The target, an HPt domain-containing protein from Bacillota: MNIRECYDTIGADFEDVLGRLGSESLIQRFALKFIDDGSYNELTEALAEKNAEKAFRAAHTLKGICLNLGLKNLYTVSSDLTEKLRGRELDGYEALYEKVSEQYKITVNALKSVE

The starting design, a minibinder of 71 residues: MTEEEIEALLAEFAERHREAYGGEVLPFDPALWKRDPAKFLRQIEAAIERTDDGEGFNILLRIYALVRRAQ

Here is the predicted structure of the unmutated complex.
Amino acid sequence: MNIRECYDTIGADFEDVLGRLGSESLIQRFALKFIDDGSYNELTEALAEKNAEKAFRAAHTLKGICLNLGLKNLYTVSSDLTEKLRGRELDGYEALYEKVSEQYKITVNALKSVE
Amino acid sequence: MTEEEIEALLAEFAERHREAYGGEVLPFDPALWKRDPAKFLRQIEAAIERTDDGEGFNILLRIYALVRRAQ
């Protein structure tokens, strides 16, 4: 599967990212770098530790990367969790985190299939 | 306005780099983005591939897009 097909599969906006980064090969290299990005793991660990400050920073970073890479679905759920965590209140985070976890797995699994 | 945003992001990355690495040379020449943007963008590409933290990755991605658009 090529990177354009991958973006179509996960509902991402390939043409928007192409306009910003300029080439399909560059999009592929930067998007595949995302597979190794630690922000999602940092978010998961911070929530397990009940460290709302670290969780907010990790969610905010993940949201920003998704925006810049055009990973629209993961961006949307990461943004929702970021807004929840902005007040540093953890009460009720679990449902928002589950949506992030689901979209993260979908996104990363799709990116791993790019050749 | 775009120039101001680029300069702010360059400064933010430099501060993070200094905090993380002490006095290590930046992976790009921040003065190049106006003078030789093609060379600057190649340096940012390499920096993106070498970065090991999400905040640095995010900043570099945004610098890349803004400098490219300013062309």
């Amino acid at each position: 599967m090529n990177i354009r097909e991958c973006y179509d599969t996960i509902g991402a906006d390939f043409e928007d990212v192409l306009g910003r980064l300029g080439s399909e090969s560059l999009i592929q290299r930067f998007a595949l770098k995302f597979i190794d990005d630690g922000s999602y793991n940092e978010l998961t660990e911070a929530l397990a530790e009940k460290n709302a400050e670290k969780a907010f920073r990790a969610a905010h970073t993940l949201k920003g990367i998704c925006l810049n890479l055009g990973l629209k679905n993961l961006y949307t759920v990461s943004s929702d969790l970021t807004e929840k965590l902005r007040g540093r209140e953890l009460d009720g985070y679990e449902a928002l985190y589950e949506k992030v976890s689901e979209q993260y797995k979908i996104t990363v699994n799709a990116l791993k299939s790019v050749e | 306005m775009t120039e101001e945003e680029i300069e702010a992001l360059l400064a933010e990355f430099a501060e993070r780099h200094r905090e993380a690495y002490g006095g290590e040379v930046l992976p790009f020449d921040p003065a190049l983005w106006k003078r030789d943007p093609a060379k600057f963008l190649r340096q940012i590409e390499a920096a993106i591939e070498r970065t090991d933290d999400g905040e640095g990755f995010n900043i570099l991605l945004r610098i890349y897009a803004l400098v490219r658009r300013a062309q």

The site was mostly helical. Its hydrophobic part comprised the target's L21, L26, F30, F34, I65 and L69, with polar residues such as R29, K33, D37, R57, T61 and N68 around them. The binder approached with its second and third helices and the loop between them. All structures and outcomes here were computed, so each change in binding is a prediction rather than a measurement.

The first candidate carried I to L at position 48, R to D at 50, T to D at 51 and F to R at 57. It scored far below the starting design. The binder's L48 still touched the target's F30, but the loop lost its hydrogen bond to the target's K33. On the third helix, the ring at 57 had rested against the target's K33, F34 and I65, where arginine found no lasting contact. Putting a charge on this largely nonpolar surface was a plausible cause, though no edit was isolated.

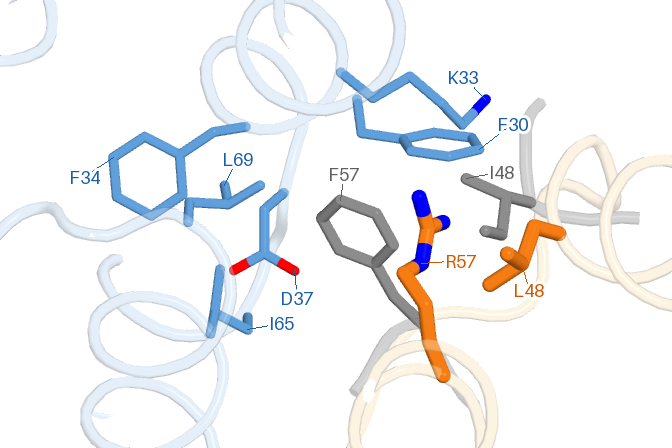
F to R at 57 and I to L at 48 near the target's F30, K33, F34 and I65, with old side chains gray, new ones orange and target residues blue. Each close-up shows one of several predicted models, with close polar atoms joined by dashes; the discussion ignores those that don't recur across predictions.

T to Q at position 51, together with G to W at 54, was predicted to diminish binding. The loop kept its backbone hydrogen bond to the target's K33. Tryptophan, at the start of the third helix, lay against the target's K33, D36, D37 and I65, while the binder's F57 lost touch with the target's F34. The bulky ring may have disturbed the neighboring fit.

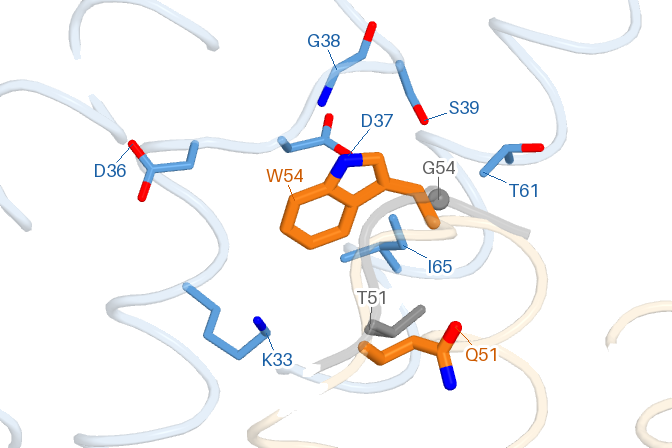
G to W at 54 and T to Q at 51, with the target's K33, D36, D37 and I65.

With E to Q at position 49, predicted binding was essentially unchanged. This second-helix residue gave up its salt bridge to the target's R29 but retained a backbone hydrogen bond to the target's K33. The charge pair appeared dispensable, as solvent-exposed ones often are.

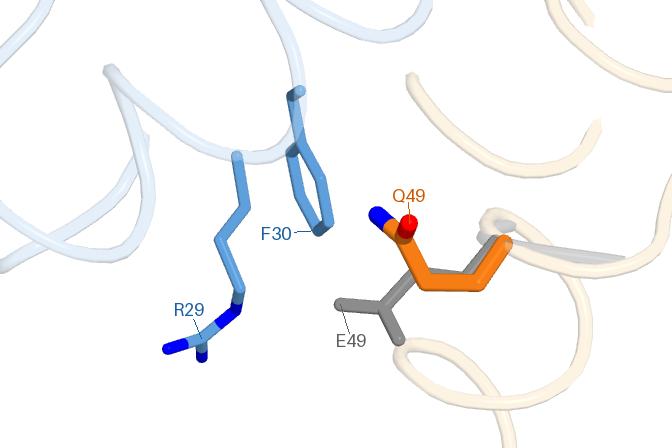
E to Q at 49, beside the target's R29 and F30.

E to S at position 45 scored level with the starting design. One helical turn before 49, this glutamate had also paired with the target's R29 and leaned on its L26 and F30. Serine reached only F30, which suggested that neither length nor charge was essential here.

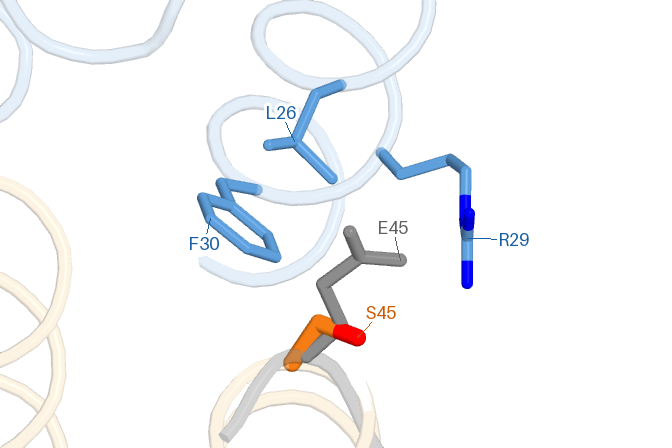
E to S at 45, with the target's L26, R29 and F30.

The next candidate, Y to K at position 64, was predicted to diminish binding sharply. On the third helix, tyrosine had covered the target's L21, L26 and F30. Lysine lost L26, and the binder's E45 lost its salt bridge. A flexible, charged chain was probably a poor substitute for a broad ring on this hydrophobic patch.

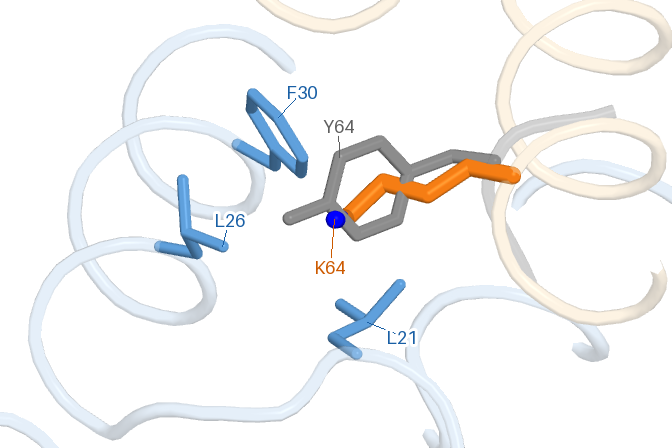
Y to K at 64, against the target's L21, L26 and F30.

T to V at position 51 scored above the starting design and became the best design so far. Both residues made the same backbone hydrogen bond to the target's K33, so the contacts did not explain the gain. Valine has threonine's branched shape with a methyl in place of the hydroxyl, which may have suited the loop's own packing.

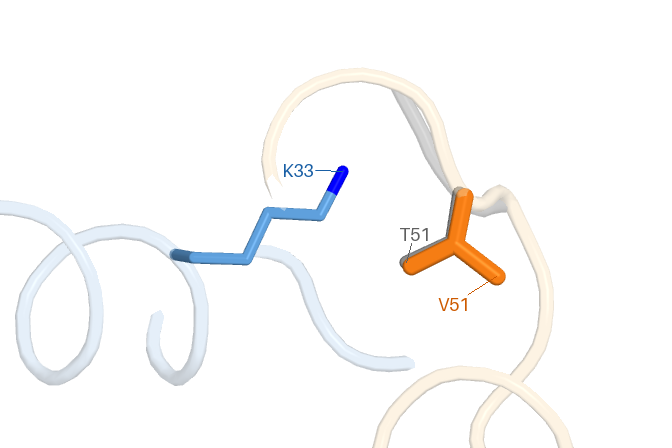
T to V at 51, next to the target's K33.

Pairing T to I at position 2 with Y to F at 64 was predicted to boost binding, and both edits were carried forward. Position 2, on the first helix, stayed clear of the target. In the preceding design, the binder's Y64 had reached only the target's L21 and L26, whereas phenylalanine also met F30. A wholly nonpolar ring plausibly suited the patch, although the credit belonged to the pair.

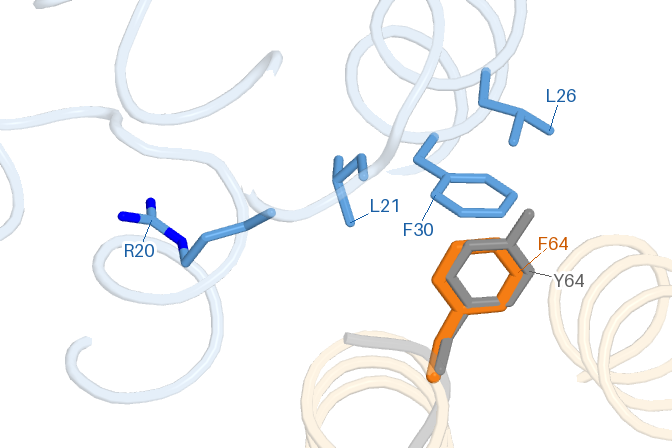
Y to F at 64, with the target's L21, L26 and F30.

A candidate with Y to F at position 21, V to T at 51, F to Y at 64 and A to L at 70 scored below the best design so far. The binder's positions 21 and 70 had no regular contact with the target. The other edits undid earlier ones: tyrosine again missed the target's F30, and the binder's L61 also slipped off the target's I65. This was consistent with a preference for V51 and F64 in the binder, without separating their effects.

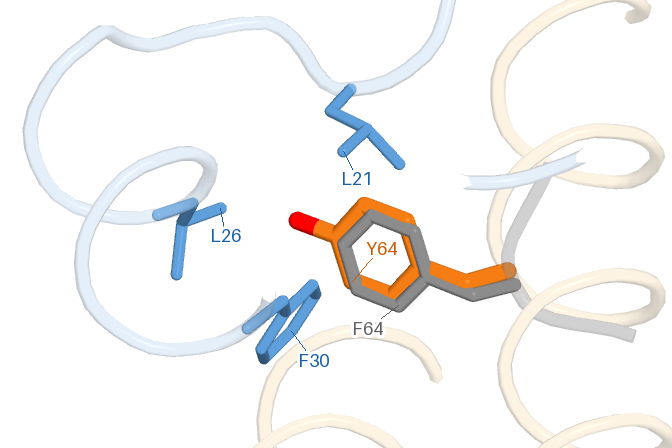
F to Y at 64, with the target's L21, L26 and F30.

E to L at position 45, F to W at 57, F to Y at 64 and R to D at 68 were together predicted to diminish binding greatly. The complex could not be modelled reliably, so the new contacts were unknown. The binder's R68 had hydrogen-bonded to the backbone of the target's G19 and R20, whose carbonyls would not welcome aspartate. Tryptophan might also have been too large at 57, but neither idea was tested alone.

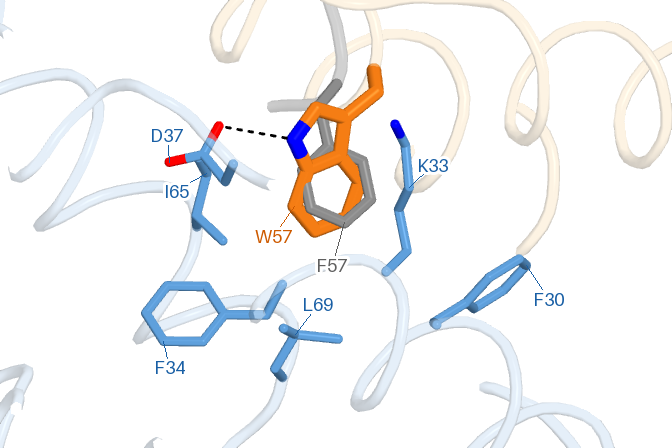
F to W at 57, with the target's K33, F34, D37 and I65.

E to D at position 45 made no appreciable difference to predicted binding. The shorter acid still paired with the target's R29 and touched its F30, though it no longer reached L26. As with serine, shortening this side chain seemed to cost little.

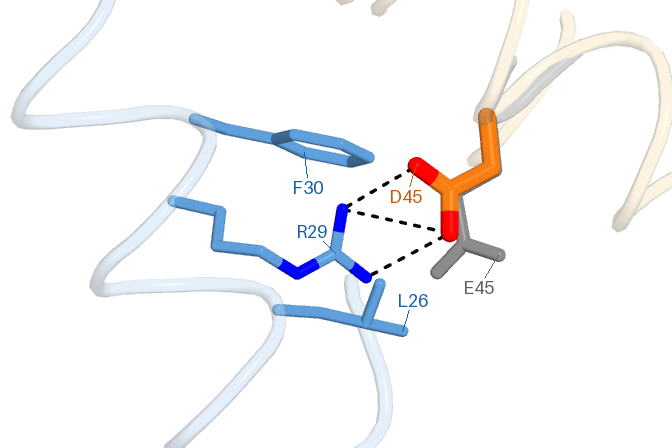
E to D at 45, beside the target's L26, R29 and F30.

Next came E to L at position 45, I to L at 48, F to E at 57 and L to D at 61, a set that scored far below the best design so far. No dependable binding arrangement emerged. The binder's L61 had sat mid-interface against the target's F30, I65, N68 and L69, a helical turn from the binder's F57. Acids at both positions would have to shed water without finding good partners, a likely but unproven explanation.

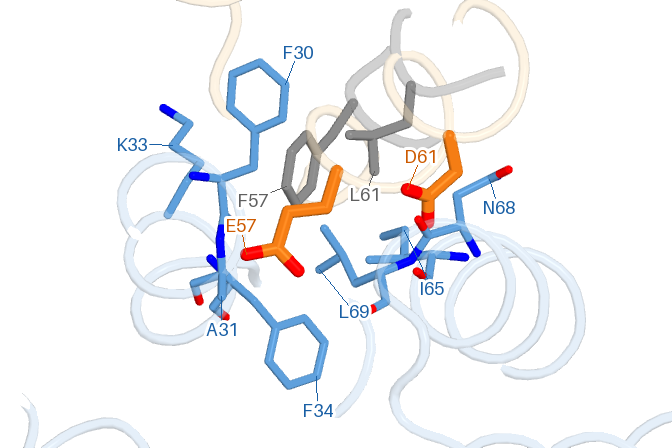
F to E at 57 and L to D at 61, overlaid on the earlier design's pose, with the target's F30, F34, I65 and L69.

After R to F at position 68, near the end of the third helix, the candidate scored on a par with the best design so far. Arginine's hydrogen bonds to the target's backbone disappeared, while the ring lay against the target's R20, L21 and G22. Nonpolar contact may have compensated for the lost bonds.

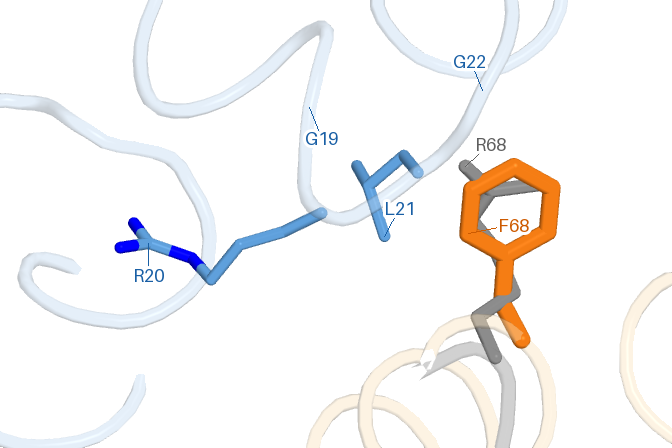
R to F at 68, with the target's G19, R20, L21 and G22.

A large drop in binding was predicted for V to S at position 51, D to W at 53, F to V at 57 and L to T at 61. The loop's bond to the target's K33 survived, and tryptophan found no stable partner. Valine lost the ring's contacts with the target's K33, F34, D37 and I65, and threonine only grazed the surface that leucine had covered. These smaller side chains probably left the center underfilled, though the loop edits could also have contributed.

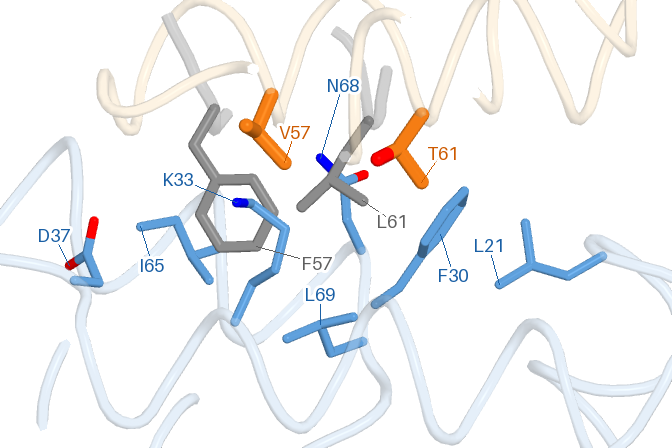
L to T at 61 and F to V at 57, with the target's F30, K33, I65, N68 and L69.

I to V at position 48 with E to D at 55 left predicted binding about where it was. Valine, on the second helix, maintained contact with the target's F30. Aspartate, on the third, lost the salt bridge to the target's R57 but hydrogen-bonded to its T61. Both shortened side chains appeared tolerable in this combination.

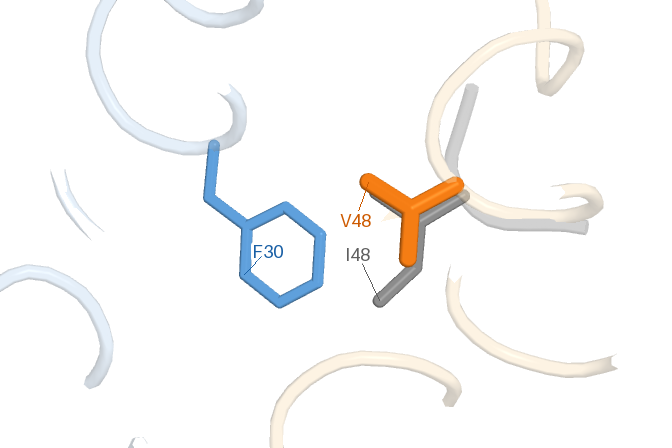
I to V at 48, against the target's F30.

E to Q at position 45 scored neither above nor below the best design so far. Glutamine stayed against the target's L26 and F30 without the salt bridge to its R29. Together with serine and aspartate, it marked this position as permissive toward polar residues.

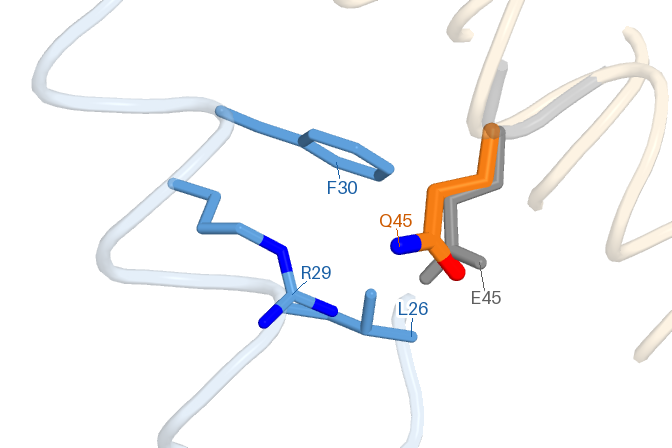
E to Q at 45, with the target's L26, R29 and F30.

G to L at position 56 was predicted to boost binding, giving a new best design so far. Neither residue had a sustained contact with the target, and the small shifts nearby offered no clear explanation. Glycine is a poor helix former, so leucine may have steadied the third helix, which presented the binder's F57, L61 and F64.

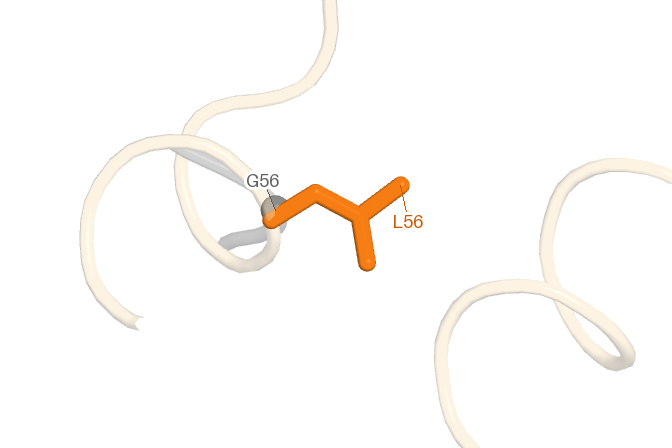
G to L at 56, with no target residue close enough to be drawn.

Reversing a charge, E to K at position 55, had little effect on predicted binding. Glutamate had paired with the target's R57 and rested on its T61, whereas lysine merely brushed T61. This salt bridge, too, seemed to add little.

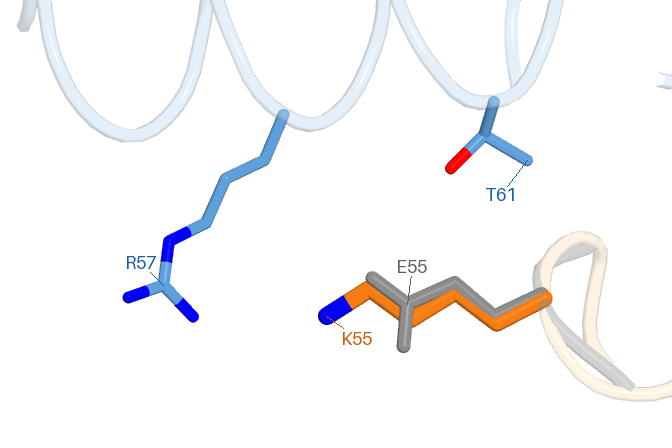
E to K at 55, near the target's R57 and T61.

A candidate combining E to A at position 12, E to R at 15, E to Q at 49 and R to Q at 62 scored above the best design so far and was kept. Positions 12 and 15, on the first helix, did not engage the target, and 62 only skimmed the target's N68. The edit at 49 again removed a salt bridge to the target's R29, and had been neutral alone in the starting design. The contacts left the gain unexplained, though altered surface charge or helix stability may have played a part.

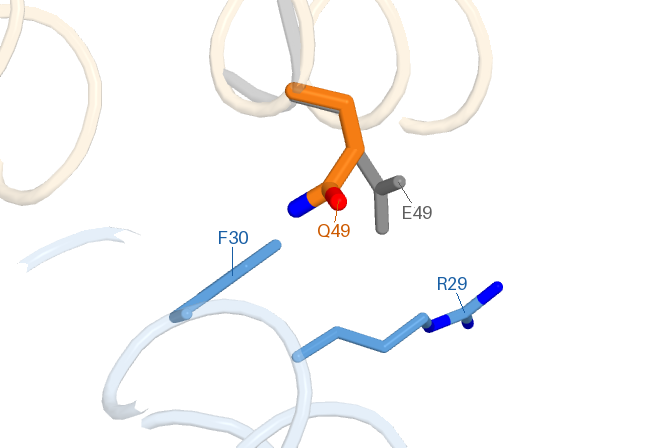
E to Q at 49, with the target's R29 and F30.

That candidate was the best overall and scored far above the start, with a confidently modelled interface. It carried I2, A12, R15, Q49, V51, L56, Q62 and F64.

The final sequence: MIEEEIEALLAAFARRHREAYGGEVLPFDPALWKRDPAKFLRQIEAAIQRVDDGELFNILLQIFALVRRAQ

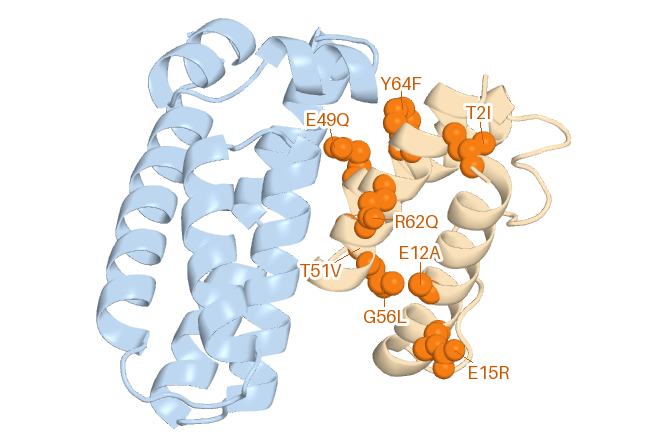
The final complex, with the target pale blue, the binder pale orange and side chains that differ from the start as orange spheres.

For this target, the predictions favored a nonpolar stripe along the binder's third helix: F57 against the target's K33 and I65, L61 against its F30, I65 and L69, and F64 over its L21, L26 and F30. Every candidate that put a charge in this stripe or shrank 57 and 61 fared far worse, although only lysine at 64 was tested alone. Beside the stripe, the binder's I48 touched the target's F30, and its N58, never varied, hydrogen-bonded to the target's N68.

The predictions also favored valine at binder position 51 and leucine over glycine at 56, perhaps for the binder's own stability. The rim was more forgiving: salt bridges from 45, 49 and 55 could each be lost, and 68 accepted arginine or phenylalanine. Tryptophan at 54 and aspartate at 68 appeared only in lower-scoring combinations and warranted caution. Above all, the predictions argued against charged or undersized side chains over the target's hydrophobic center.